# Side-chain replacements in a minibinder against a DUF2513 protein

The surface this binder covers is mostly β-strand, bordered by loops and a little helix, with exposed tyrosines and a methionine among polar and acidic side chains. It belongs to a DUF2513 domain-containing protein from Bacillota.

Target sequence: MKLNINCVRDTLIALENMSSLEDGLTPKYLSIEDFENNQNTSKYSKKEIVYTLKKLKEGGLIIANFQYADNELYMATITELTYEGHQYLETISNSKIFDMAMNKLDELGSGVTLDILKALCTKLLKEKLGL

Starting binder, 77 residues: VNLDRLTADQLERVLDRAMRRYADHPAVRQFVRSFVRHARRKGRVSAASVLDTFRQFMRDNGLRDAHFTRADFAFLQ

The binder docks mainly through its second and third helices. Each design makes one replacement in the incumbent, the best design so far, and is compared with it. All structures and changes in binding here come from computation, not from experiment.

## p.Ala27Val

Binder Ala27, in helix 2, rests against target Tyr29. With valine, predicted affinity increases, and the replacement is kept. Val27 retains Tyr29 and reaches target Thr77, while binder His25 loses touch with Tyr29. The extra methyl groups probably fill space that alanine leaves empty.

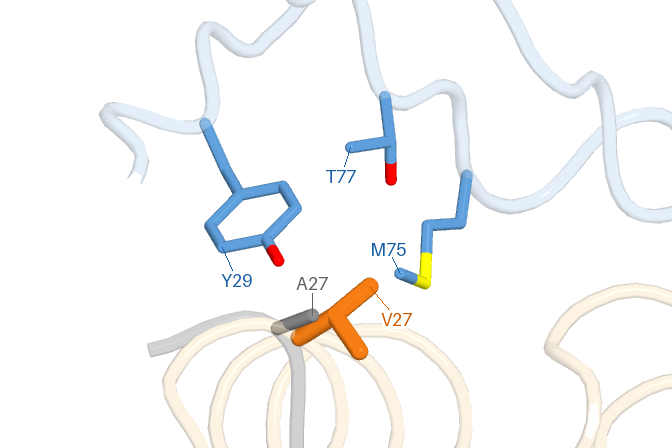
The p.Ala27Val site with target Tyr29, Met75 and Thr77, the old side chain in gray, the new in orange and target residues in blue. Here and below, any dashes link polar atoms that lie close in one sampled model; the description keeps to bonds found in a majority of the models.

## p.Thr53Val

In helix 3, binder Thr53 lies against target Ala69 and Tyr74. Valine is predicted to strengthen binding and carries forward. It keeps both partners, and binder His25 returns to target Tyr29. Exchanging a hydroxyl for a methyl likely suits this nonpolar patch without adding much bulk.

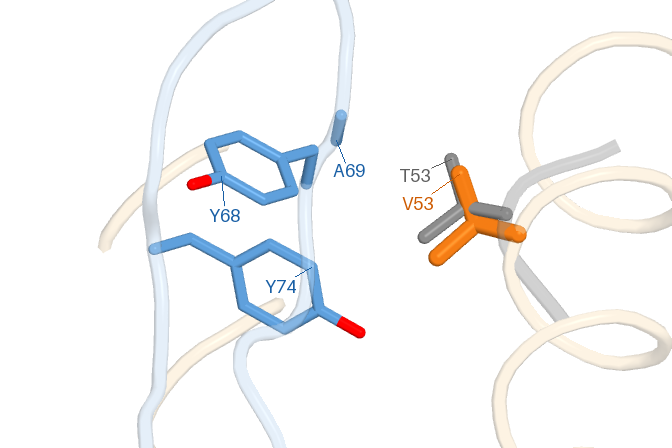
The p.Thr53Val site with target Tyr68, Ala69 and Tyr74.

## p.His38Phe

Binder His38, in helix 2, contacts target Ala69, Glu72 and Tyr74 and hydrogen-bonds to Asp70. Predicted affinity is about the same with phenylalanine, so histidine stays. The new ring preserves the packing but loses the hydrogen bond, a loss its greater hydrophobicity may offset.

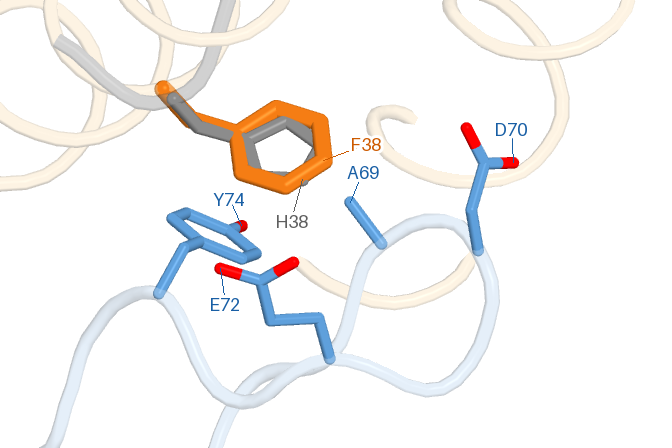
Target Ala69, Asp70, Glu72 and Tyr74 around p.His38Phe.

## p.Leu51Ile

Leu51, in binder helix 3, has no lasting contact with the target. Its isomer leaves predicted binding essentially unchanged and is not adopted. Isoleucine does not engage the target either, which probably explains the result.

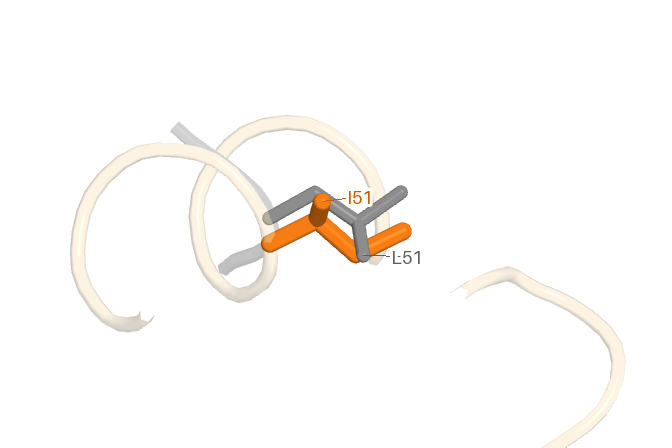
The p.Leu51Ile site, with no target residue near enough to draw.

## p.Val53Phe

Binder Val53 sits against target Ala69 and Tyr74. The phenylalanine design is predicted to bind worse, and valine remains. Phe53 keeps only Ala69; binder Phe35 loses that same alanine, while binder Phe57 gains target Met75. The ring seems too bulky for a spot that suits a compact nonpolar group.

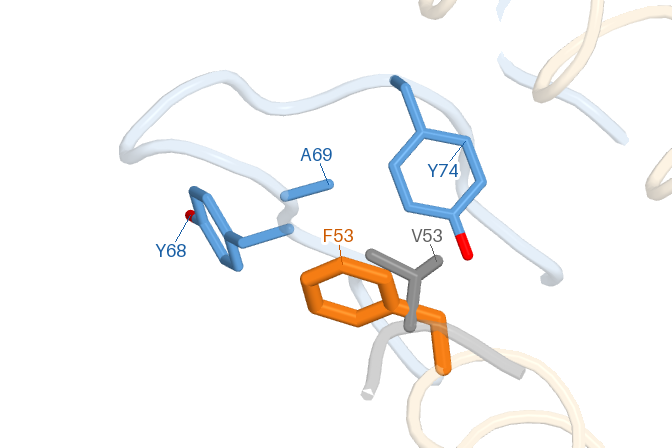
Target Tyr68, Ala69 and Tyr74 around p.Val53Phe.

## p.Asn61Ser

Binder Asn61, in helix 3, only grazes target Asn65, Gln67 and Thr77. Serine makes little difference to predicted affinity, and the incumbent stands. Ser61 finds no regular partner, and binder His25 and Val27 lose target Tyr29 and Thr77, respectively. These contacts apparently contribute little.

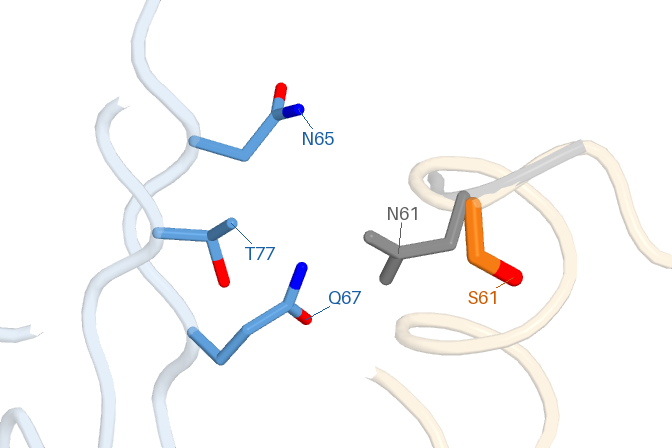
The p.Asn61Ser site with target Asn65, Gln67 and Thr77.

## p.Ser34Arg

Ser34, in binder helix 2, touches target Tyr74 and Met75. With arginine, the design is predicted to bind about equally well and is set aside. Arg34 keeps Met75 and trades Tyr74 for a salt bridge to target Glu33. Other losses may cancel that gain: binder Gln30 gives up its hydrogen bond to the target Ala76 backbone, and binder Val27 leaves target Thr77.

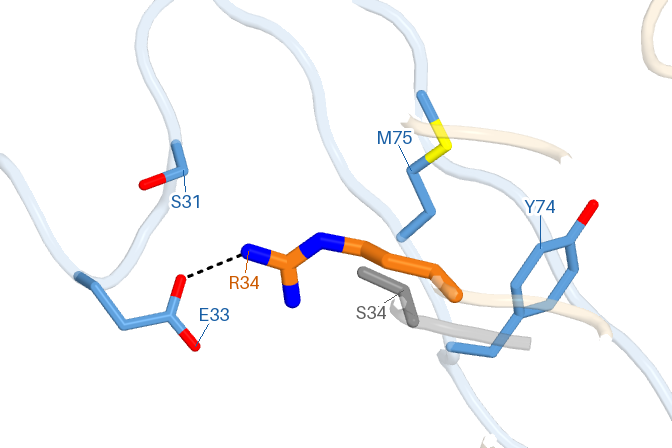
Target Ser31, Glu33, Tyr74 and Met75 around p.Ser34Arg.

## p.Asn61Phe

Binder Asn61 still only brushes target Asn65, Gln67 and Thr77. Phenylalanine is predicted to improve binding and joins the incumbent. Its ring lies against target Tyr29, Asn65 and Thr77, plausibly spanning a gap that asparagine and serine cannot fill. Binder Ser49 and Asp60 gain hydrogen bonds to target Asp70 and Asn65, respectively, although binder Val27 loses Thr77.

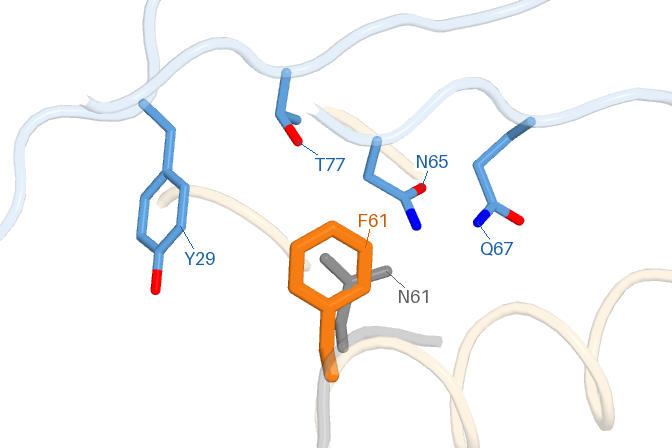
The p.Asn61Phe site with target Tyr29, Asn65, Gln67 and Thr77.

## p.Phe57Glu

In the incumbent, Phe57 of binder helix 3 leans on target Gln67. Predicted affinity decreases sharply with glutamate, which is discarded. Glu57 keeps Gln67 and hydrogen-bonds to target Tyr74, but surrounding contacts rearrange, and the newly gained bonds from binder Ser49 and Asp60 disappear. Partly burying a charge in place of a hydrophobic ring probably costs more than the new bond repays.

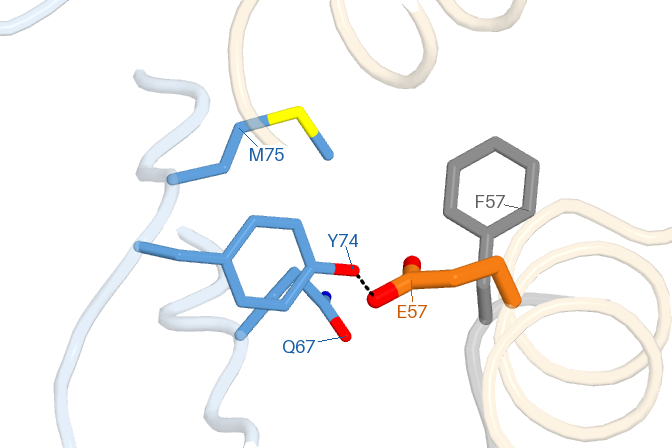
Target Gln67, Tyr74 and Met75 around p.Phe57Glu.

## p.Val27Phe

Binder Val27 now contacts just target Tyr29. Phenylalanine is predicted to weaken binding greatly, so valine stays. Phe27 still meets Tyr29 but adds no partner, and binder Asp60 loses both its hydrogen bond and its packing with target Asn65. Crowding is plausible, though the contacts alone do not explain so large a drop.

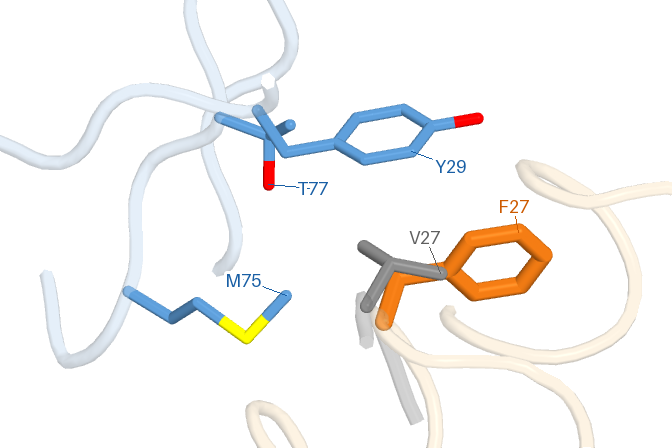
The p.Val27Phe site with target Tyr29, Met75 and Thr77.

## p.Ser34Ile

Binder Ser34 lies beside target Tyr74 and Met75. Predicted binding holds roughly level with isoleucine, which is not retained. The binder nevertheless shifts, placing Ile34 against target Tyr29, Ser31 and Met75. Binder Gln30 moves from target Met75 and Ala76 to Pro27, Lys28 and Tyr29, and binder Phe31 leaves target Tyr74. Gains and losses appear to balance.

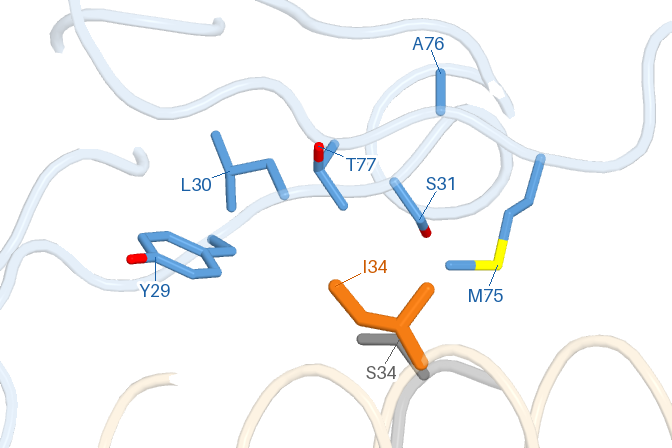
The p.Ser34Ile site, with the old binder overlaid on the new pose, beside target Tyr29, Ser31 and Met75.

## p.Pro26Thr

Pro26, early in binder helix 2, makes only glancing contact with target Tyr29. Threonine has no clear effect on predicted affinity, and proline remains. Thr26 merely skims target Glu22, suggesting that this position is peripheral.

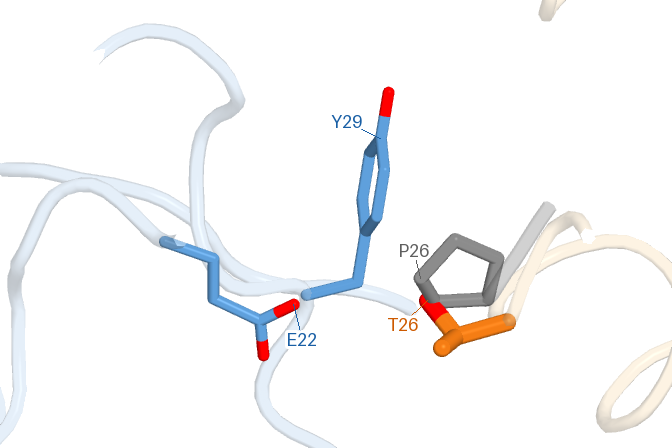
Target Glu22 and Tyr29 near p.Pro26Thr.

## p.Phe57Gln

The ring of binder Phe57 rests on target Gln67. Glutamine is predicted to impair binding severely and is dropped. It touches target Gln67 and Met75 and hydrogen-bonds to Tyr74, yet binder Phe31 loses Met75 and binder Asp60 loses target Asn65. Since glutamine is neutral, charge alone cannot explain both results at this position. The ring probably supports the hydrophobic packing that positions its neighbors.

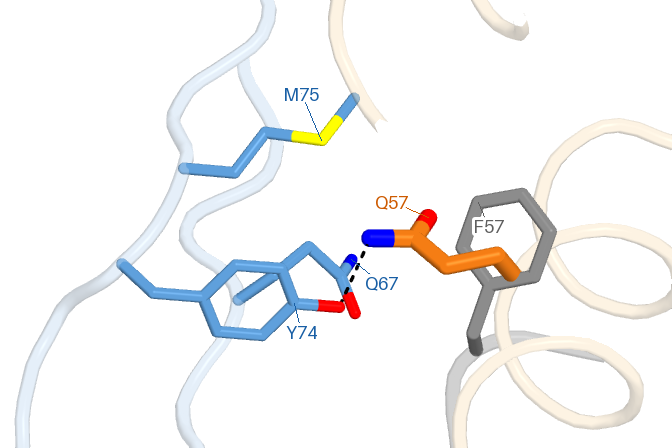
The p.Phe57Gln site with target Gln67, Tyr74 and Met75.

## p.Arg64Pro

Arg64 sits in a binder loop without a persistent target partner. The proline design is predicted to bind much like the incumbent, which stays. Pro64 also remains off the interface, and the loop seems to tolerate its stiffer backbone.

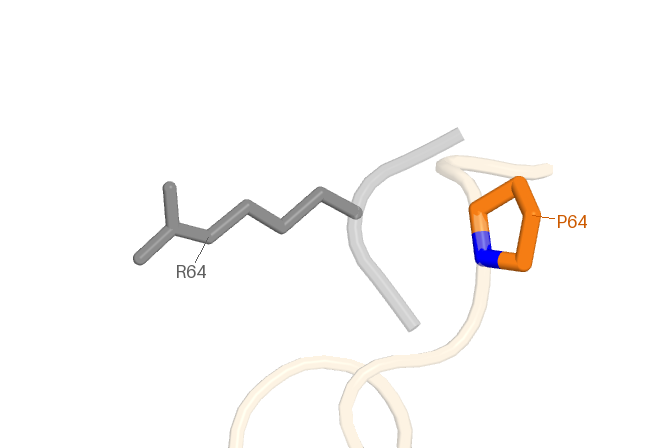
The p.Arg64Pro site, with no target residue within drawing distance.

## p.Ser34Asp

Binder Ser34 again starts against target Tyr74 and Met75. Predicted affinity increases with aspartate, and this design becomes the incumbent. The binder shifts, and Asp34 hydrogen-bonds to target Tyr29. Binder Gln30 leaves target Met75 and Ala76 to settle against Tyr29, with hydrogen bonds involving each residue's backbone, while binder Phe31 loses target Tyr74.

Isoleucine also moves the binder, so movement alone seems insufficient. The likely advantage is a short, strong hydrogen-bond acceptor facing Tyr29, which isoleucine and arginine lack and serine supplies less well.

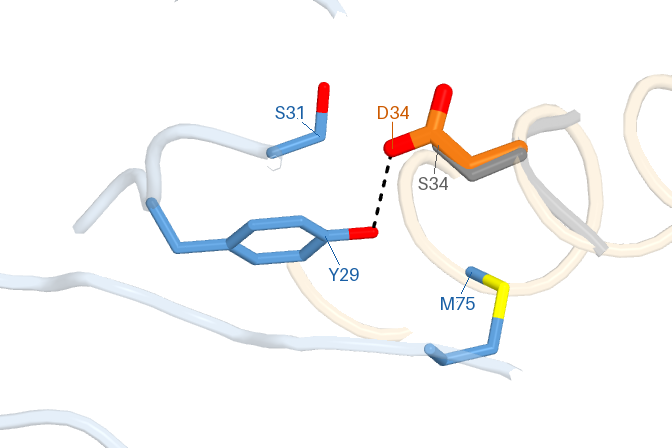
The p.Ser34Asp site, with the old binder overlaid on the new pose, beside target Tyr29, Ser31 and Met75.

## p.Arg41Lys

Binder Arg41, in helix 2, forms a salt bridge with target Glu33. Lysine leaves predicted affinity about where it is, so arginine is retained. Lys41 makes the same bridge, suggesting that either positive side chain serves.

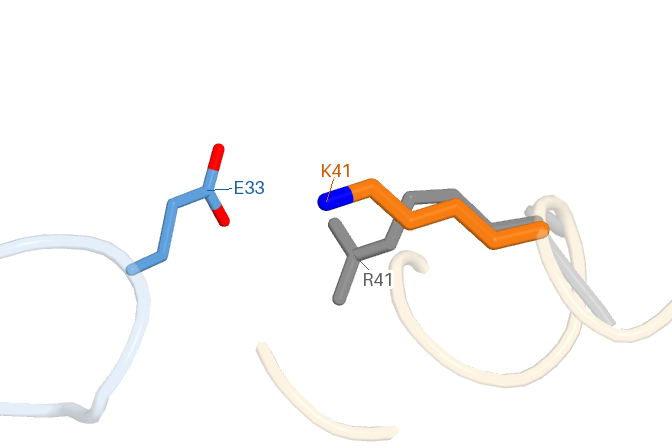
Target Glu33 beside p.Arg41Lys.

## What this target wants from a binder

The best design carries p.Ala27Val/p.Ser34Asp/p.Thr53Val/p.Asn61Phe. It is predicted to bind far better than the start, and its interface is modelled with confidence.

Final sequence: VNLDRLTADQLERVLDRAMRRYADHPVVRQFVRDFVRHARRKGRVSAASVLDVFRQFMRDFGLRDAHFTRADFAFLQ

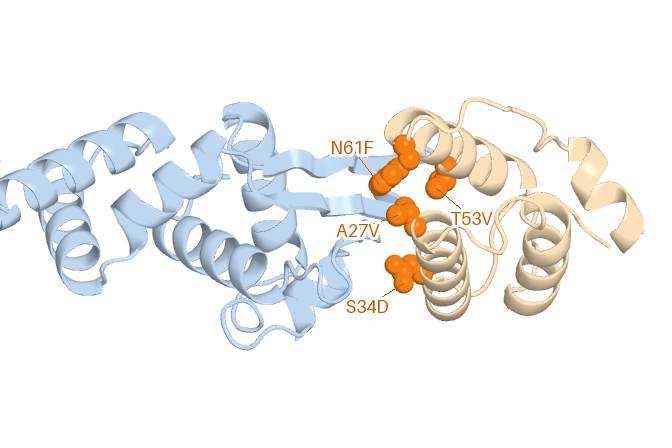
The whole complex, with the target pale blue, the binder pale orange and the side chains of p.Ala27Val/p.Ser34Asp/p.Thr53Val/p.Asn61Phe as orange spheres.

The predictions favor hydrophobic side chains sized to their sites. Valine suits binder positions 27 and 53, against target Tyr29 and Tyr74, whereas position 61 benefits from phenylalanine, which ends up on target Thr77 and Thr79. Binder Phe31 and Phe35 cover target Met75 and the tyrosines, though neither is varied here. Binder Phe57 is strongly favored over the polar alternatives tried, even though it is not among the final direct contacts.

Around this center, the predictions favor aspartate at binder position 34, which joins binder Gln30 and Phe31 in hydrogen-bonding to target Tyr29. Positive side chains face the acidic rim, with binder Arg37 and Arg41 paired to target Glu33 and binder Lys42 to target Glu72.

They disfavor bulky rings at binder positions 27 and 53, and glutamate or glutamine at 57, where an added hydrogen bond does not make up for the lost ring.